Interviewer: The target is the polymerase beta nucleotidyltransferase domain-containing protein from Candidatus Acetothermia bacterium.

Target sequence: MDLGDLERKLCRYAREKGIEALYLFGSTASGKRTPLSDVDIAVLLPEDVPEDRYLERRLEMIAELSDLLKTDEIDLVILNRAPPLLAHRVITRGKLVFVRDDIRRTRFEARAIQEYLDTKPLYELESRYMRERIKEGRFGDRS

Starting minibinder: RRRRRRRRIKREDLEEIQDFLKAILKLLDEIKDLLRQLKDIAENIAEDDEDSEDVEEVMEEIVEEIRDLVKEIRILLNAIALIMRQ

Here is the predicted structure of the unmutated complex.
């Protein structure tokens, strides 16, 4: 199944099930998918879905998507309460396949970025240190 | 005559805009740091071209990170614009 066919099926599914937004992420979104790779799907549910129904909804969608896509290798994440690091990676590195209400999606994404940034200072420090080590090794023992 | 009861921005919306502006400022600060790192790498490149591929990979990673931060800023600005428009 090529990526375009996958996206069309997911878009139709999301529309029919009343999903607020649906993303592909991981190796599927990057185009590096193999037949053995998981299909990584992230969904944003409507505000009127109560949180205590999320597990039930997740399991239902996995079963329905396994039938639709003819694979048991589905990994599905509910974005509404996902950890900030995961939500941030999905919205910045994933591919948006379907959205029902652009205003709700935009506000969700902005909030996820904000929450991610509350924890980012430690990650940033590690990245800068690594780059400085490469620069020093490049020019070595200049003095 | 019908009055536009939504002309005034709600306090909750102003607080949300403020949060997004703070996030934008953090992202701009990170971009500034990355640009400084990029400048330092470029200024300290020796005439030894044998290792230029490793330096290019590091610089490309920094540029890609800057692009990601710019994308995040655009998302935040779009959200602010939507709030102000409602």
């Amino acid at each position: 199944m090529d990526l375009g066919d996958l996206e069309r099926k997911l878009c139709r599914y999301a529309r029919e099930k009343g999903i607020e937004a649906l993303y592909l992420f991981g190796s599927t979104a990057s185009g590096k998918r193999t037949p053995l790779s998981d299909v990584d799907i992230a969904v944003l549910l409507p505000e009127d879905v109560p949180e205590d129904r999320y597990l039930e909804r997740r399991l239902e969608m996995i079963a329905e998507l396994s039938d639709l896509l003819k694979t048991d290798e589905i990994d599905l994440v509910i974005l509404n309460r996902a950890p900030p690091l995961l939500a941030h990676r999905v919205i910045t590195r994933g591919k948006l396949v379907f959205v029902r209400d652009d205003i709700r999606r935009t506000r969700f994404e902005a909030r996820a970025i904000q929450e991610y940034l509350d924890t980012k200072p430690l990650y940033e420090l590690e990245s800068r240190y690594m780059r400085e080590r490469i620069k020093e090794g490049r020019f070595g023992d200049r003095s | 005559r019908r009055r536009r009861r939504r002309r005034r921005i709600k306090r909750e919306d102003l607080e949300e805009i403020q949060d997004f502006l703070k996030a934008i400022l953090k992202l701009l600060d990170e971009i500034k740091d990355l640009l400084r790192q990029l400048k330092d790498i470029a200024e300290n490149i020796a005439e030894d071209d044998e290792d230029s591929e490793d330096v290019e990979e590091v610089m490309e990673e920094i540029v890609e990170e800057i692009r990601d931060l710019v994308k995040e800023i655009r998302i935040l600005l779009n959200a602010i614009a939507l709030i102000m428009r409602q």

Designer: All structures and binding effects here are computed predictions, so experiments might show something different.

Interviewer: What happens with the binder substitutions F20→I/L27→N?

Designer: They are predicted to diminish binding, so the starting design remains the incumbent. On binder helix 1, F20 rests against target A110 and L27 against target L117. I20 only grazes target Q114, polar N27 hardly reaches L117, and binder K26 loses its salt bridge to target D118. Poorer hydrophobic coverage is a likely cause.

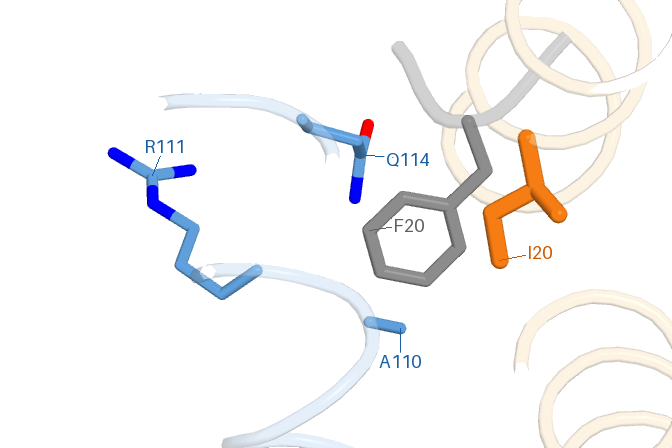
F20→I beside target A110, R111 and Q114, with the old side chain gray, the new one orange and target residues blue. Each close-up shows one of several predicted models, with close polar atoms joined by dashes; the discussion ignores those that don't recur across predictions.

Interviewer: And L82→E/I83→V, near the end of helix 2?

Designer: Predicted affinity decreases sharply. L82 normally covers target I103 and T106, while I83 lies against target R107. The mutant cannot be placed reliably, though a charged group against I103 would plausibly be costly.

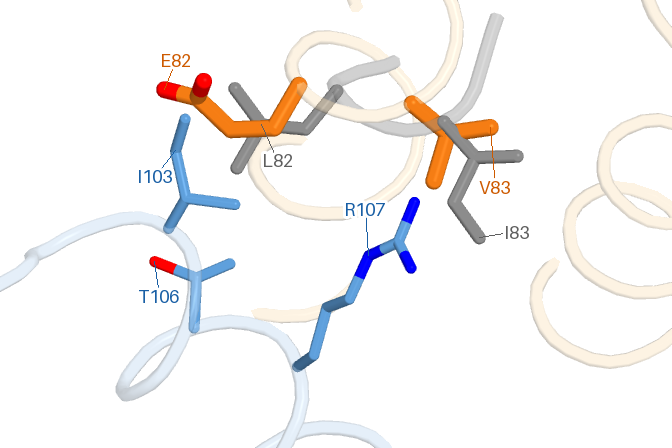
L82→E/I83→V with target I103, T106 and R107.

Interviewer: How does F20→K/I75→L fare?

Designer: It is predicted to be very harmful. Lysine puts a charge where the ring met target A110, and leucine reshapes a helix 2 side chain that fitted against target E109, A110's neighbor, and I113. The binding arrangement becomes uncertain, and either substitution could be responsible.

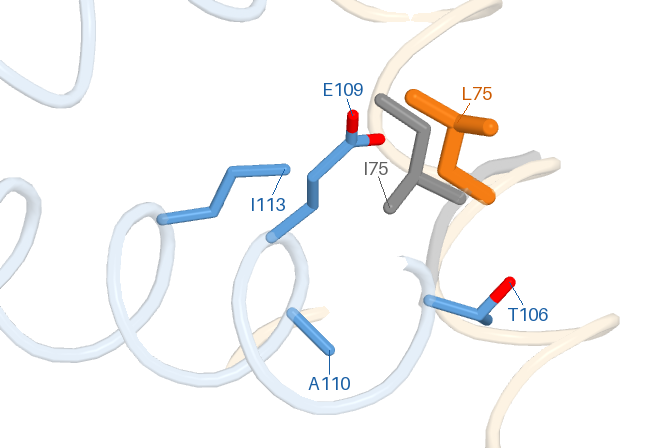
I75→L laid onto the incumbent's pose, with target T106, E109, A110 and I113.

Interviewer: What about F20→Q/D68→T?

Designer: Predicted affinity decreases. The binder sits differently, with neither new residue holding on to the target. Both the ring's contact with target A110 and the helix 2 salt bridge from D68 to target R93 disappear, and both losses may matter.

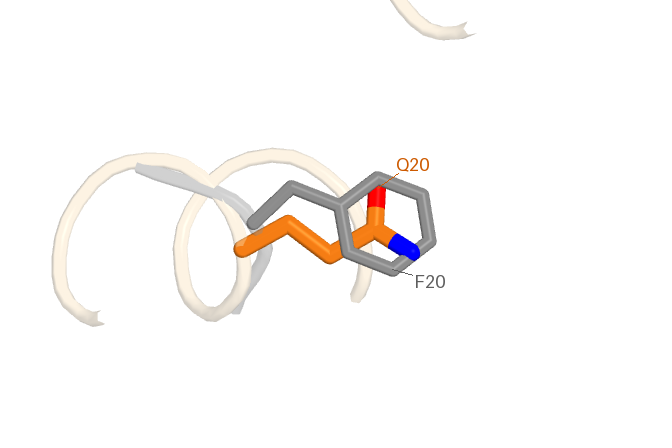
F20→Q, with the old binder laid onto the new pose.

Interviewer: What does A23→F/K26→M do on helix 1?

Designer: This mutant is predicted to be harmful. F23 lies against target Q114 and L117, whereas alanine only brushed L117, but neutral M26 cannot keep the salt bridge to target D118. The binder also shifts, and its D13, E16 and I83 lose their interactions with target R107. Those losses seem to outweigh the added packing.

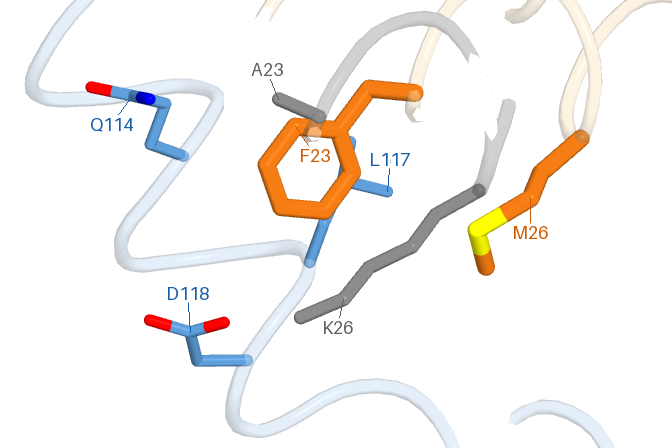
A23→F/K26→M with target Q114, L117 and D118.

Interviewer: And F20→R/A46→G?

Designer: It is predicted to diminish binding greatly. No dependable complex emerges. Arginine brings charge to the nonpolar contact with target A110, close to positive target R107 and R111. Binder A46 had no lasting contact, but glycine there could loosen helix 1.

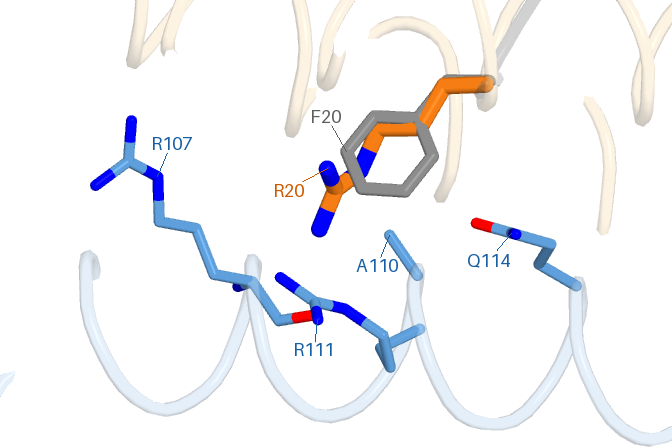
F20→R laid onto the incumbent's pose, with target R107, A110, R111 and Q114.

Interviewer: What comes of D51→A/I75→Y?

Designer: A large decrease in predicted affinity. Alanine removes the binder loop's salt bridge to target R138. Y75 keeps the contact with target I113 but loses E109, and the binder moves, parting its N44 from target F139. Tyrosine may be too bulky here, although the lost charge pair could also contribute.

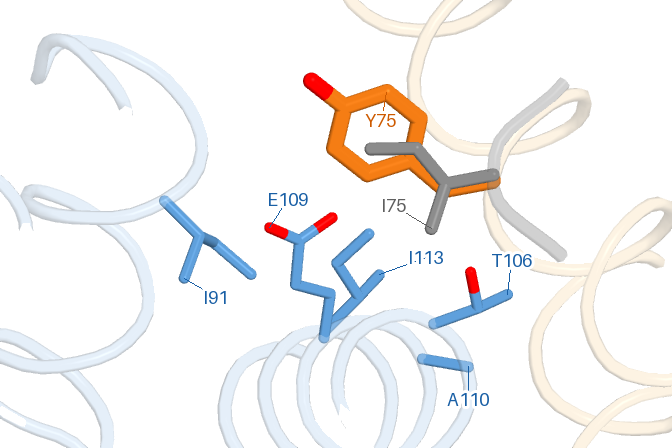
I75→Y with target I91, T106, E109, A110 and I113.

Interviewer: How about F20→V/E72→R?

Designer: That pair is predicted to be strongly harmful, so the start is still the incumbent. On helix 2, R72 retains glutamate's hydrogen bond to target H88 and its packing with H88, T92 and I113, but brings positive charge near target K120. V20 gives up target A110 and just skims Q114, and the shifted binder loses salt bridges to target R107 and D118. Repulsion and the missing ring are both plausible causes.

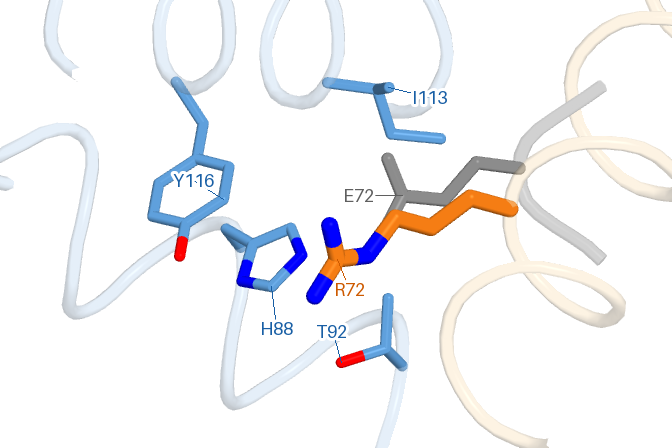
E72→R with target H88, T92, I113 and Y116.

Interviewer: What happens with Q37→L/K71→R?

Designer: It is predicted to boost binding and becomes the incumbent. On helix 1, Q37 only brushed target R128 and R131, whereas leucine settles against target M130, a good hydrophobic match. The binder shifts, bringing its E30 against target Y123 and its N44 away from target F139. On helix 2, R71 loses lysine's hydrogen bond to the backbone of target T92. The new packing may outweigh the losses, but neither substitution is tested alone.

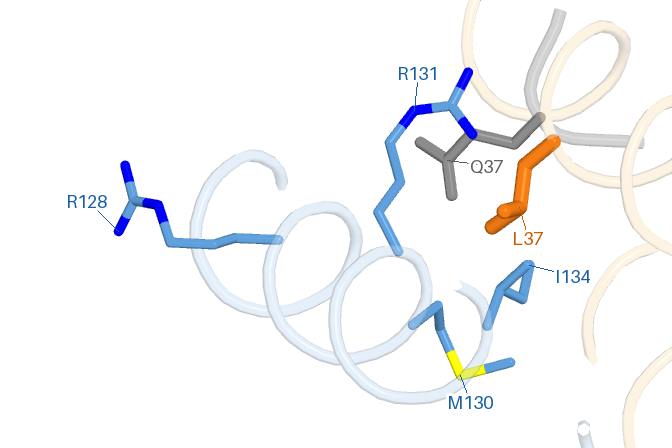
Q37→L with target R128, M130, R131 and I134.

Interviewer: And V55→T/L82→N on that background?

Designer: Predicted affinity decreases. Position 55, early in helix 2, makes no consistent contact in this comparison. N82 still meets target I103 but lets go of T106. Although binder A79 picks up T106, a polar amide probably suits this patch less well than leucine.

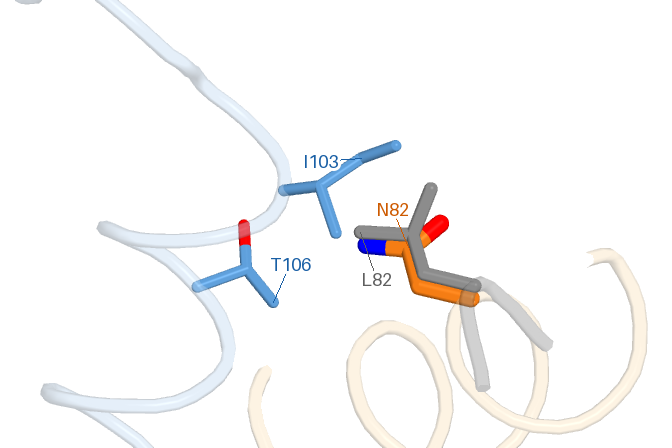
L82→N with target I103 and T106.

Interviewer: How does D54→F/V58→L fare on helix 2?

Designer: It is predicted to diminish binding. V58 sits against target M130 in the incumbent, and leucine loses that contact despite being larger. Position 54 engages the target neither before nor after. Side-chain shape may matter at 58, while the new ring finds no partner.

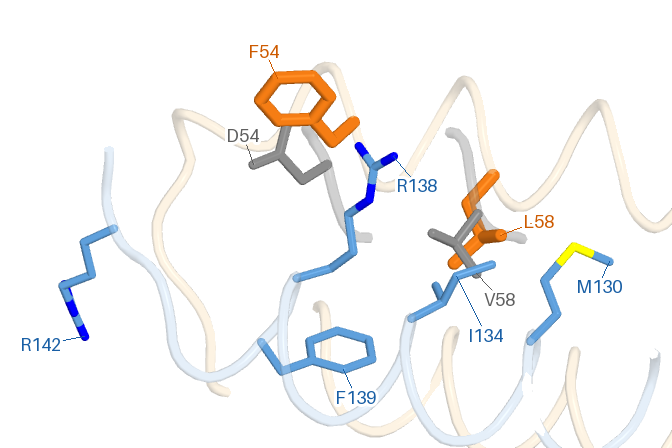
D54→F/V58→L with target M130, I134, R138, F139 and R142.

Interviewer: What about N78→K/L82→F?

Designer: This mutant is predicted to be helpful, and both substitutions are carried forward. Late in helix 2, N78 scarcely reached target T106. Lysine lies along it and forms a salt bridge with target D102, despite nearby positive target R105. F82 covers target I103 and T106 as leucine did. The binder also shifts, setting its I62 against target M130 and its A79 against T106. The new charge pair is an appealing explanation, though the ring may contribute.

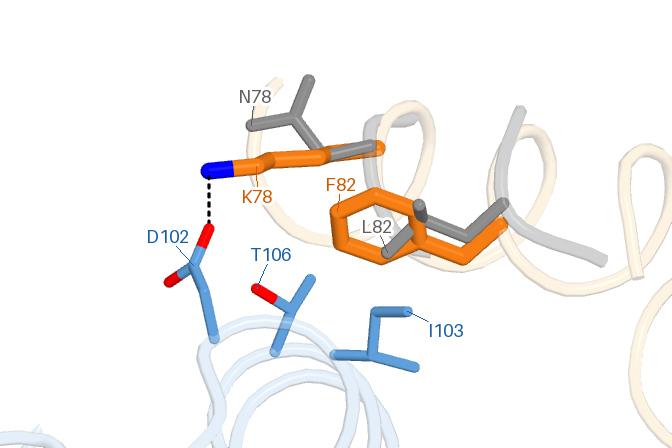
N78→K/L82→F with target D102, I103 and T106.

Interviewer: What does D49→G/F82→I do?

Designer: It is predicted to be harmless but no real gain, so the incumbent stays. Loop position 49 remains out of contact, while I82 keeps target I103 and T106 and adds R107. Elsewhere, the binder gains a salt bridge to target K120 but loses one to R107, along with some packing. These changes may roughly cancel.

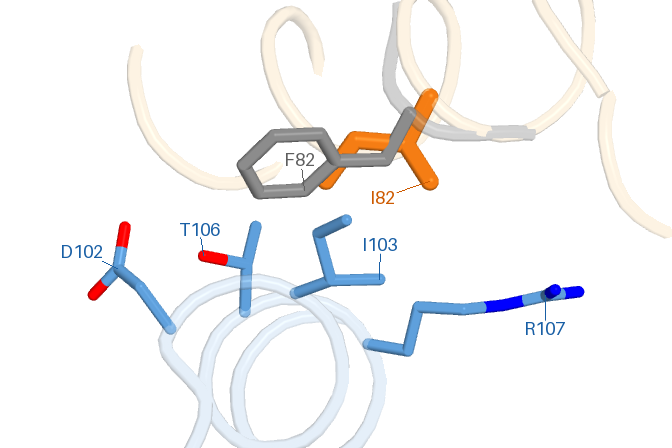
F82→I with target D102, I103, T106 and R107.

Interviewer: And L76→F/A79→F?

Designer: Predicted affinity decreases steeply. Both helix 2 residues already face the target, L76 against its A110 and I113, and A79 against its T106. Two rings probably overcrowd this snug stretch, though the mutant's placement is too uncertain to show that.

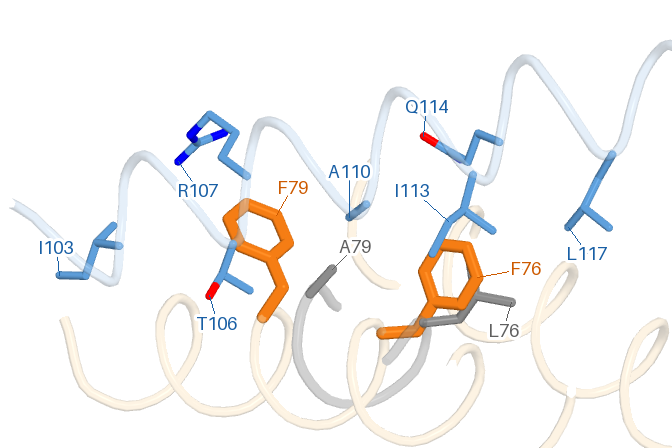
L76→F/A79→F with target residues including T106, R107, A110 and I113.

Interviewer: How about L21→S/F82→I?

Designer: Predicted affinity is essentially unchanged, and the incumbent is kept. Neither leucine nor serine at helix 1 position 21 engages the target, and I82 again covers target I103 and T106. The same exchange of salt bridges recurs. Together, the two I82 mutants suggest that this site wants a hydrophobic side chain, which need not be aromatic.

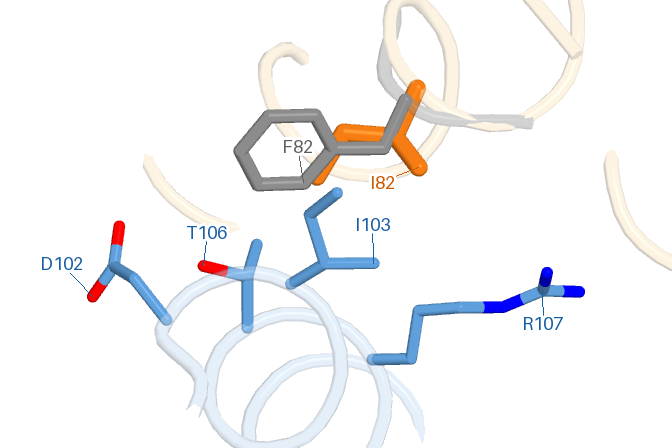
F82→I beside target D102, I103, T106 and R107.

Interviewer: What comes of V55→Q/E72→Q?

Designer: Predicted affinity increases, making this the incumbent. Q72 preserves the hydrogen bond to target H88 and the packing against target T92 and I113. V55, which by now rests on target F139, gives way to a glutamine that only grazes target R138. These contacts do not explain the gain. A neutral amide at 72 may be easier to bury than a charge, but that is conjecture.

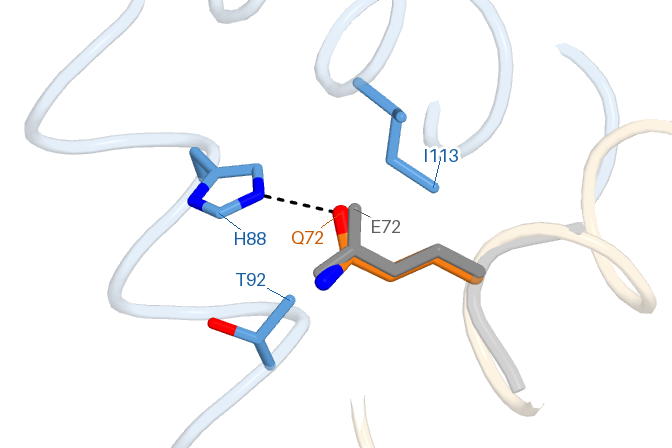
E72→Q with target H88, T92 and I113.

Interviewer: Which design is best overall?

Designer: This incumbent, carrying Q37→L/V55→Q/K71→R/E72→Q/N78→K/L82→F. It is predicted to bind far better than the start, and its interface is modelled with confidence.

Final sequence: RRRRRRRRIKREDLEEIQDFLKAILKLLDEIKDLLRLLKDIAENIAEDDEDSEDQEEVMEEIVEEIRDLVRQIRILLKAIAFIMRQ

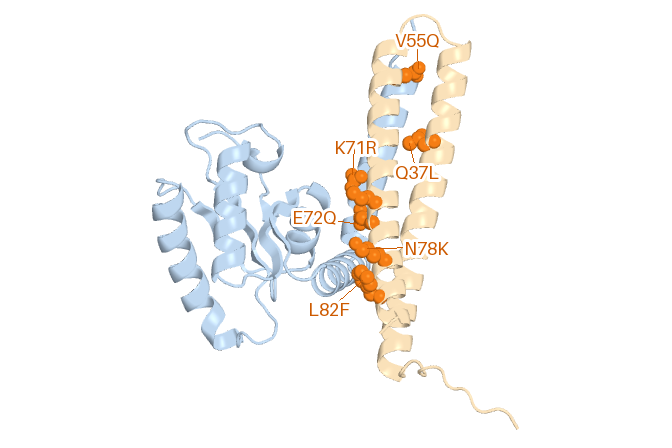
The final complex, with the target pale blue, the binder pale orange and side chains that differ from the start as orange spheres.

Interviewer: So what does this target want from a binder?

Designer: The predictions favor a closely fitted hydrophobic face along the target helix that runs through I103 to L117. Binder F20 covers target A110, R111 and Q114, and binder L27 meets L117. Binder I75 and L76 sit on A110 and I113, while phenylalanine or isoleucine at 82 covers I103 and T106, with I83 on R107. Farther along, leucine at 37 suits the patch around target M130 and I134.

Around that core, they favor matched polar partners: binder E16 with target R107 and R111, K26 with target D118, E61 with target R133, K78 with target D102, and neutral Q72 hydrogen-bonded to target H88.

Since the substitutions come in pairs, single-position rules are inferences. Still, every mutant lacking F20 is predicted to bind worse. The predictions also disfavor polar residues at 27 and 82, arginine at 72, leucine at 58 or 75, and aromatic bulk at 75, 76 and 79. They favor adding packing where there is room, while preserving the close fit of the core and the salt bridges to target R107 and D118.